Researcher: The target is an autophagy-related protein from a flowering plant, part of the machinery cells use to recycle their own contents. Its sequence is MAKSSFKLEHPLERRQAEAARIREKYPDRIPVIVEKAERSDIPDIDKKKYLVPADLTVGQFVYVVRKRIKLSAEKAIFIFVKNTLPSTAAMMSAIYEESKDEDGFLYMTYSGENTFGSM
The starting binder is an antibody Fv, with a heavy chain (HC) and a light chain (LC): VH: QVQLLESGGKLVKPGGSLRLSCAASGFTFKSHDMIWIRQAPGKGLEWISYIDPDGDDKIYADSLMGRFTISRDNAKNSLYLQMNSLRTEDTAVYYCAREANWPRDWDGIPGAFGHWGQGTLVTVSS VL: DIVMTQSPLSLPVTPGEPASISCRSSQSLLLENGNTNLEWYLQKPGQSPQLLIYLISIRDSGVPDRFSGSGSGTDFTLKISRVEAEDAGVYYCMQDFDNPYTFGGGTKVEIK
How does it sit on the target?

Modeller: No confident pose is predicted for it, so none of its contacts can be trusted yet. The target's sequence is rich in lysine and arginine, so charge is worth watching. Residues are numbered straight along each chain. Everything here is computed, not measured: a structure prediction model's view of the interface stands in for the effect of each mutation.

Researcher: Take HC E99Y/N101D first, both in the long third heavy loop, CDR-H3. One acid becomes an aromatic, and one neutral side chain becomes an acid. Does the pair weaken or strengthen the binder's grip on the target?

Modeller: Neither old residue has a dependable contact to lose. The pair is predicted to weaken the grip, so the starting design remains the baseline. The new Y99 and D101 have no confident placement either, so the contacts can't explain the result or separate the two mutations.

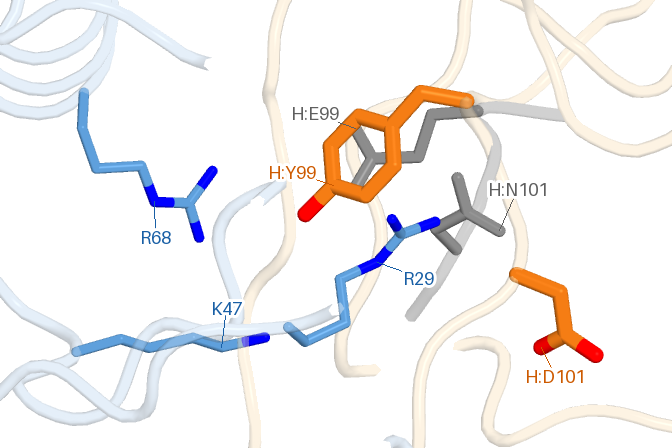
Close-up of HC E99Y/N101D, with the old side chains in gray, the new ones in orange and target residues R29, K47 and R68 in blue. Each close-up shows one of several predicted models, with close polar atoms joined by dashes; the description keeps to bonds found in a majority of the models.

Researcher: Next is HC D105G with LC Y54N. D105 is an acid in CDR-H3, and Y54 is a light-chain framework aromatic. Would this variant hurt the grip?

Modeller: Again, neither starting residue has a trustworthy contact. No, predicted binding holds steady, and the baseline stays. The pose is still unclear with G105 and N54 in place. The two changes could be harmless, or they could offset each other.

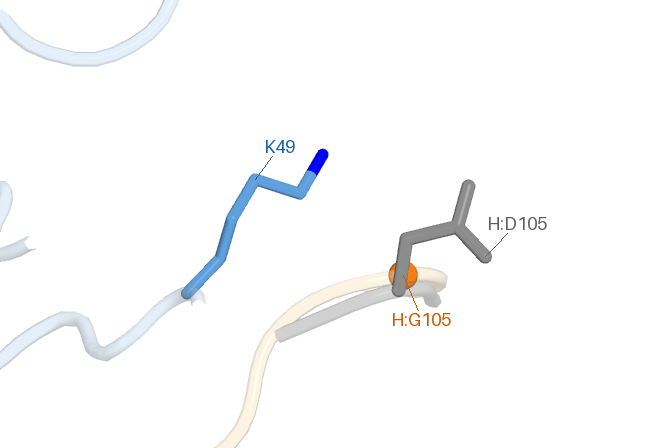
Close-up of HC D105G, with target residue K49 drawn.

Researcher: True or false: HC G108E, which puts a long acid where CDR-H3 has a bare glycine, makes this a weaker binder?

Modeller: G108 has no side chain and no confident contact at this stage. True, the design is predicted to be weaker, and the baseline is unchanged. E108 finds no confident position. Perhaps the loop has little room for a bulky charged group here, but no contact confirms it.

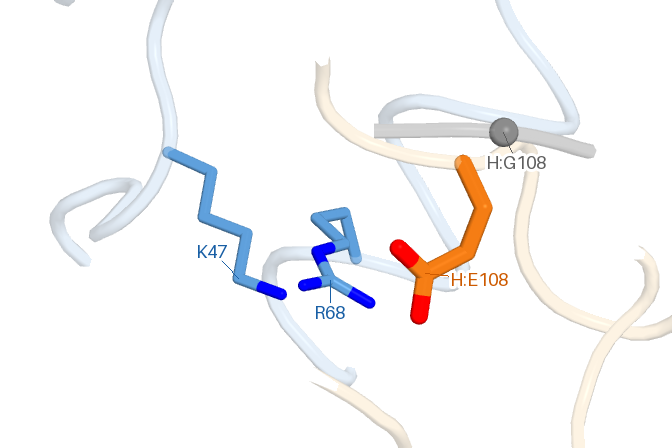
Close-up of HC G108E, with target residues K47 and R68 drawn.

Researcher: HC W106V trades the large aromatic in CDR-H3 for a small aliphatic. Is the grip weaker or stronger for it?

Modeller: W106 can't be placed confidently in the baseline. The prediction is a weaker grip, and W106 stays. V106 has no confident pose either. Lost bulk is a possible reason, though only a tentative one.

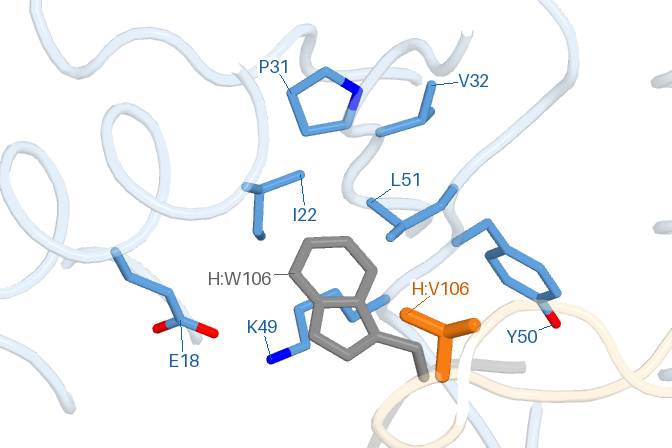
Close-up of HC W106V, with target residues E18, I22, P31, V32, K49, Y50 and L51 drawn.

Researcher: Turn to the first light-chain loop, CDR-L1, and LC L31F/N33D. One mutation adds an aromatic ring, the other a negative charge. Would they hurt the grip?

Modeller: L31 and N33 start without confident contacts. No, the pair is predicted to improve binding, and this design becomes the baseline. A readable pose now appears: F31 packs against the target's Y63, R66 and A73, while D33 forms a salt bridge with its R66. An aromatic and an acid both plausibly suit an arginine, but the mutations came together, so neither earns the credit alone.

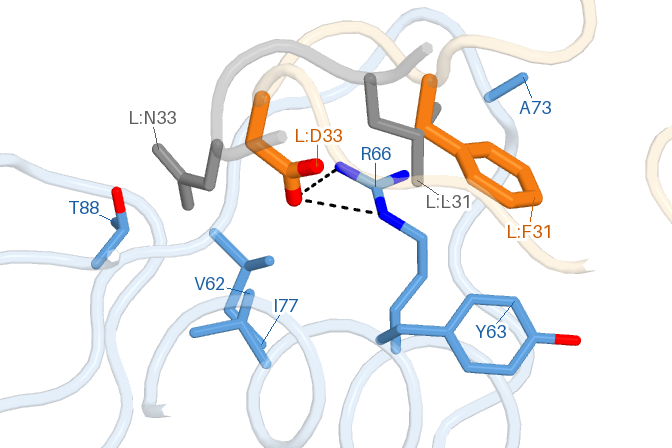
Close-up of LC L31F/N33D, with target residues V62, Y63, R66, A73, I77 and T88 drawn.

Researcher: True or false: HC D57Y/LC D33L gives a weaker binder? It removes an acid from CDR-H2 and the new one from CDR-L1.

Modeller: In the baseline, D57 packs against the target's K70 and pairs with its charge, and D33 holds R66. True, the double mutant is predicted to be weaker, so both acids stay. The confident pose disappears. Losing two opposite-charge pairings is the likely reason, though the shares of the two can't be told apart.

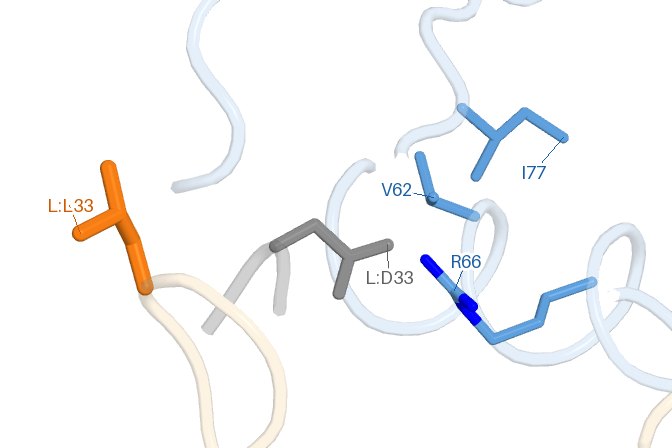
Close-up of LC D33L laid onto the earlier design's pose, with target residues V62, R66 and I77 drawn.

Researcher: Back to CDR-H3 with HC W106R, an aromatic for a positive charge. Which way does the grip go?

Modeller: W106 is now clearly buried against the target's E18, I22, P31, K49, Y50, L51 and F105. The mutation is predicted to weaken the grip severely, and the baseline keeps its tryptophan. R106 has no confident pose. Trading a broad hydrophobic surface for a positive charge, close to a target lysine, probably costs a lot.

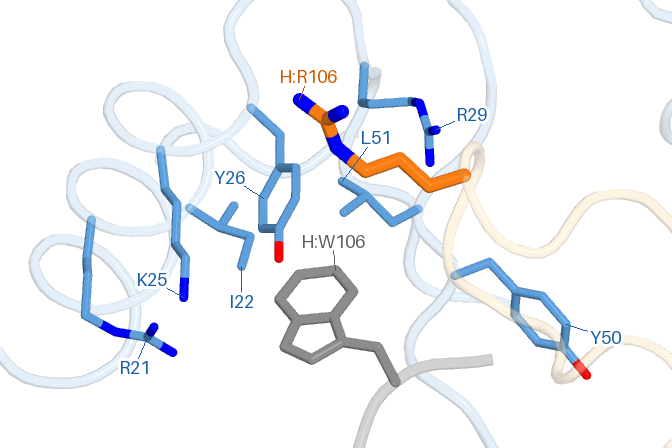
Close-up of HC W106R laid onto the earlier design's pose, with target residues R21, I22, K25, Y26, R29, Y50 and L51 drawn.

Researcher: Would HC R104D hurt the grip? It reverses a charge two positions earlier in the same loop.

Modeller: R104 has no steady contact with the target. No, the mutation is predicted to improve binding, and D104 joins the baseline. D104 has no steady contact either. Elsewhere, LC S57 gains a hydrogen bond to the target's Q60, LC I58 packs on its L56, and HC D54 no longer sits near the like-charged D46. LC N35 loses its bond to the backbone of G59. A negative charge may simply suit a lysine- and arginine-rich target better, but no direct contact shows it.

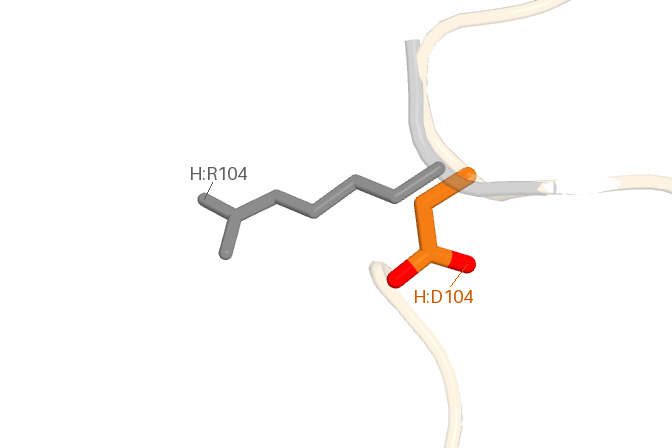
Close-up of HC R104D, with no target residue close enough to be drawn.

Researcher: True or false: HC D107Y, an acid to an aromatic in CDR-H3, weakens the binder?

Modeller: D107 is busy. It packs on the target's K47, Y50 and R68, pairs with the charge of R68, hydrogen-bonds to Y50, and makes a backbone-to-backbone bond with K49. False, predicted binding barely shifts, so D107 stays. Y107 keeps the packing, bonds to D46, and pairs its backbone with K49 and L51. The ring probably makes up for the lost charge pairing.

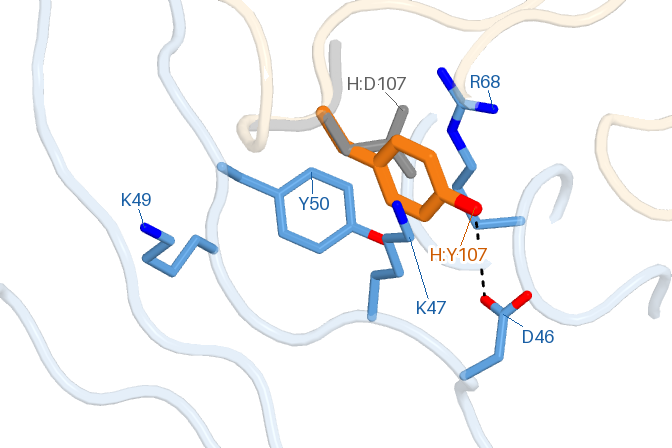
Close-up of HC D107Y, with target residues D46, K47, K49, Y50 and R68 drawn.

Researcher: HC S31W/LC F97L enlarges a CDR-H1 residue and swaps a CDR-L3 aromatic for leucine. Weaker or stronger?

Modeller: The backbone of S31 bonds to the target's K47, and F97 packs on its A73. The pair is predicted to weaken the grip, and the baseline stands. W31 keeps the backbone bond and adds packing on K47, but L97 has no steady contact. F31 and E32 of the light chain also lose contacts around A73 and E74. That loosening may outweigh the tryptophan's gain, although the mutations weren't separated.

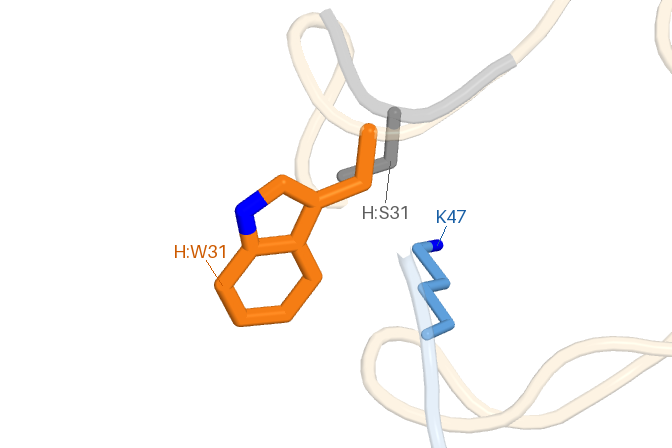
Close-up of HC S31W, with target residue K47 drawn.

Researcher: Would LC D96E hurt the grip? It only lengthens an acid in CDR-L3.

Modeller: D96 hydrogen-bonds to the target's Y63, and its backbone bonds to K67. No, binding is predicted to hold steady, and D96 stays. E96 keeps the backbone bond but loses the one to Y63. Keeping the negative charge may be what limits the damage.

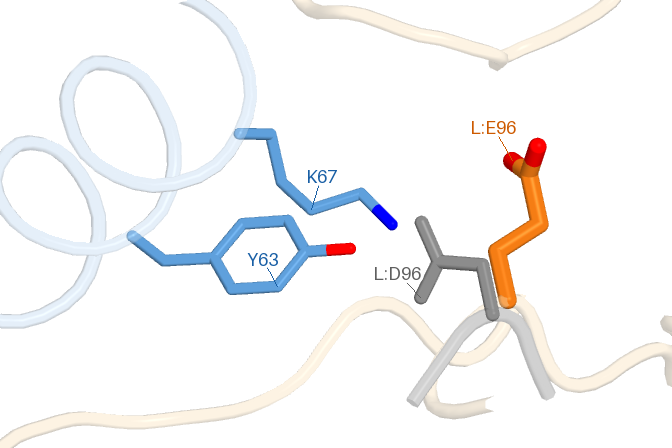
Close-up of LC D96E, with target residues Y63 and K67 drawn.

Researcher: True or false: HC P110I/LC I58Q makes a weaker binder? One change is in CDR-H3, the other in CDR-L2.

Modeller: P110 packs on the target's V64, K67 and R68, and I58 on its P53, D55 and L56. False, the predicted grip is essentially unchanged, and the baseline stays. I110 still covers K67 and R68. Q58 keeps L56 and bonds to Q60, so a polar contact may replace some of the lost packing.

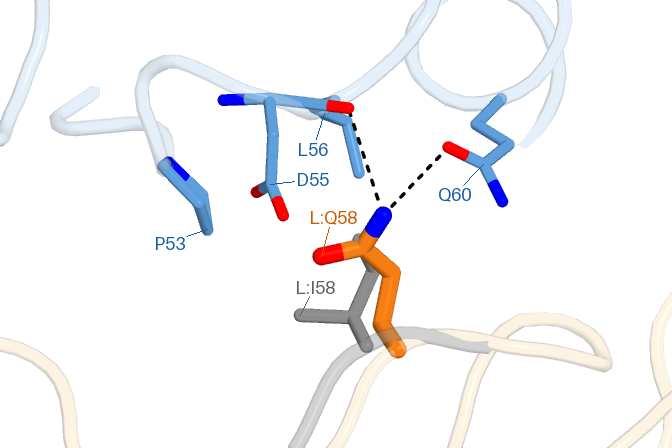
Close-up of LC I58Q, with target residues P53, D55, L56 and Q60 drawn.

Researcher: HC W106D/LC I58M puts an acid at position 106 and a flexible hydrophobe at LC 58. Does the grip weaken or strengthen?

Modeller: W106 still has its wide hydrophobic footprint, from the target's E18 to F105, and I58 still packs on P53, D55 and L56. The pair is predicted to strengthen the grip and becomes the baseline. D106 forms a salt bridge with K47, and M58 packs on P53, L56 and Q60. HC W102 now reaches P53, and HC P103 reaches R29. Opposite charge at K47 is a plausible gain, but HC D33 and E99 lose their salt bridges with R68, and I58M may contribute too.

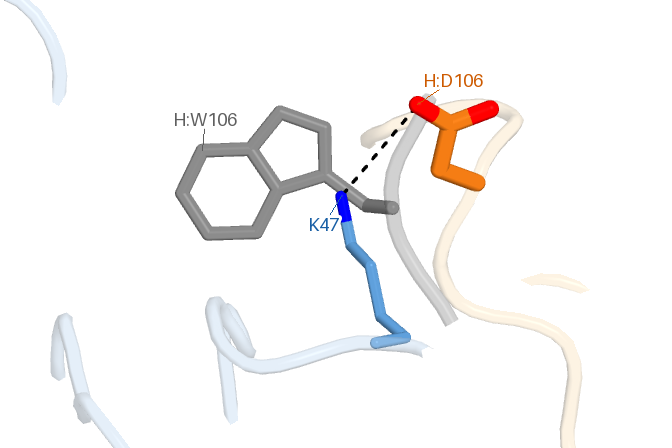
Close-up of HC W106D, with the old binder laid onto the new pose and target residue K47 drawn.

Researcher: Would HC D104M, an acid to a long hydrophobe, hurt the grip?

Modeller: D104 now packs on the target's L51. Yes, the mutation is predicted to weaken binding, and D104 stays. M104 actually touches more: I22, K49, Y50 and L51. Contact count alone therefore doesn't explain the result. The lost negative charge is the likelier cost.

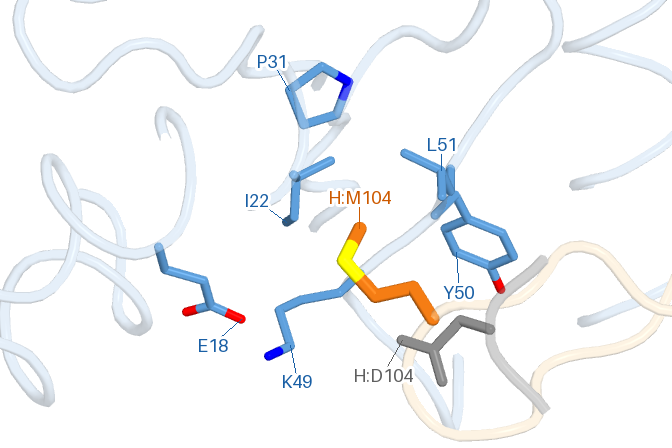
Close-up of HC D104M, with target residues E18, I22, P31, K49, Y50 and L51 drawn.

Researcher: HC D107Y comes back, now beside D106. True or false: it makes a weaker binder?

Modeller: In this baseline D107 packs on the target's K47 and shares a salt bridge with it. False, the design is predicted to be stronger, and Y107 is carried forward. Y107 packs on K47 and R68, and LC E32 gains contacts with A73 and K75. With D106 already offering K47 a negative charge, D107 may have become expendable. That would fit the neutral result when W106 was still there.

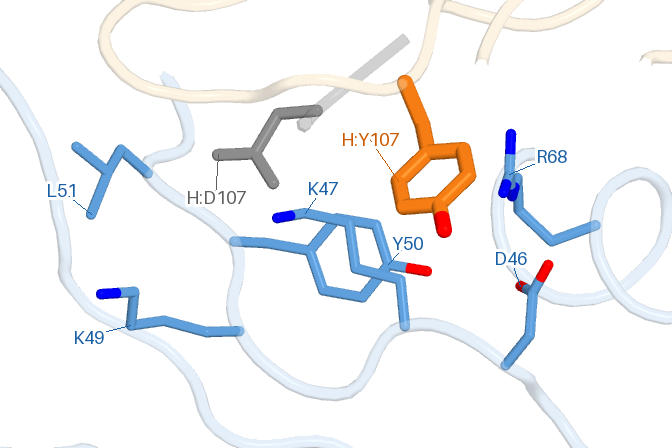
Close-up of HC D107Y, with target residues D46, K47, K49, Y50, L51 and R68 drawn.

Researcher: HC P103V/G108V places two small branched hydrophobes in CDR-H3. Which way does the grip move?

Modeller: P103 packs on the target's Y26 and R29, while G108 only grazes R68. The pair is predicted to strengthen the grip and becomes the baseline. The pose shifts. V103 keeps Y26, and V108 packs on K47 and Y50 while its backbone pairs with K49 and L51. Y107 now reaches E18 and I22, though W102 gives up V52, P53 and L56. Added hydrophobic surface at 108 probably helps, but P103V isn't isolated from it.

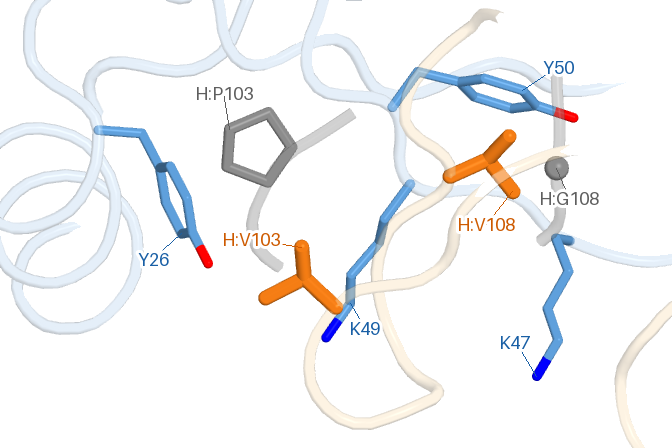
Close-up of HC P103V/G108V, with the old binder laid onto the new pose and target residues Y26, K47, K49 and Y50 drawn.

Researcher: Would HC I109V, a slight trim in the same loop, hurt the grip?

Modeller: I109 makes only marginal contact with the target's R29 and L51. No, predicted binding holds steady, and I109 stays. V109 makes the same marginal contact, so a small loss of bulk at the edge seems to matter little.

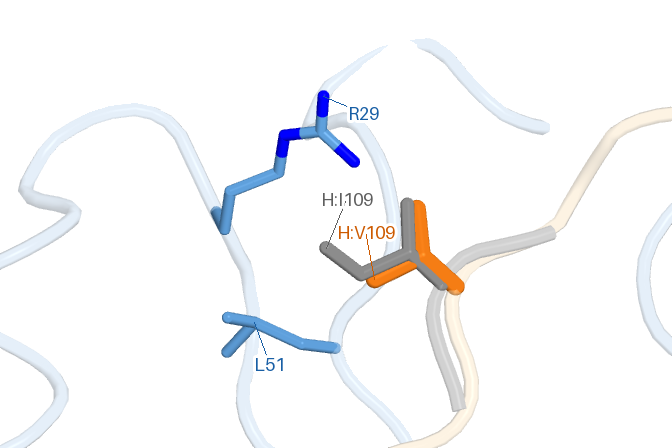
Close-up of HC I109V, with target residues R29 and L51 drawn.

Researcher: Which design is the overall best, then?

Modeller: The one carrying HC P103V/R104D/W106D/D107Y/G108V and LC L31F/N33D/I58M. It is predicted to be far better than the start, with a confident interface: VH: QVQLLESGGKLVKPGGSLRLSCAASGFTFKSHDMIWIRQAPGKGLEWISYIDPDGDDKIYADSLMGRFTISRDNAKNSLYLQMNSLRTEDTAVYYCAREANWVDDDYVIPGAFGHWGQGTLVTVSS VL: DIVMTQSPLSLPVTPGEPASISCRSSQSLLFEDGNTNLEWYLQKPGQSPQLLIYLISMRDSGVPDRFSGSGSGTDFTLKISRVEAEDAGVYYCMQDFDNPYTFGGGTKVEIK

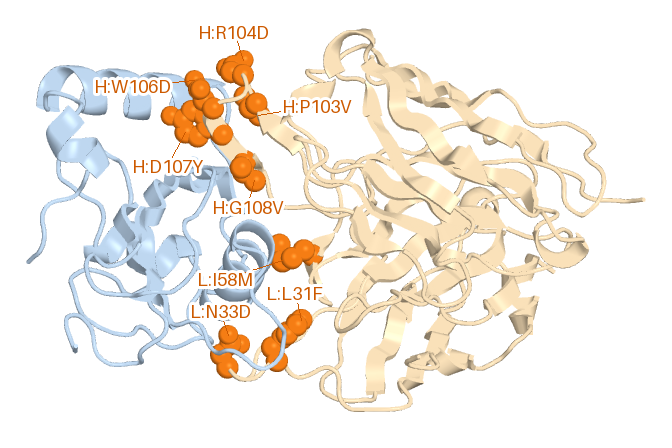
The whole final complex, with the target in pale blue, the binder in pale orange and the side chains that differ from the start as orange spheres.

Researcher: What does this target want from a binder?

Modeller: The predictions favor acids facing its basic patches. In the final model, HC D52 pairs with the target's K70, HC D104 with R21 and K25, LC D33 with R66, and LC D96 with K67. Position 104 is the clearest case: aspartate is favored over both arginine and methionine.

Researcher: And the hydrophobic and aromatic positions?

Modeller: HC Y107 settles among E18, I22, K49, L51 and F105, and HC V108 covers K47 and Y50 while its backbone pairs with the strand at K49 and L51. On the light chain, F31 packs on Y63, R66 and A73, F97 on A73, and M58 around P53, L56 and Q60. LC 58 looks tolerant, since the glutamine variant held steady, though alongside another mutation.

Researcher: What should be avoided?

Modeller: Arginine at HC 106, above all, and glutamate at HC 108. Replacing LC D33 and HC D57 together with uncharged residues is also disfavored. HC 106 needs care: valine and arginine did worse than tryptophan in earlier baselines, while aspartate did better later, alongside I58M. Context matters, as D107Y also shows, so a mutation that does nothing in one baseline may deserve another look in the next. Whether any of these designs truly binds remains unknown.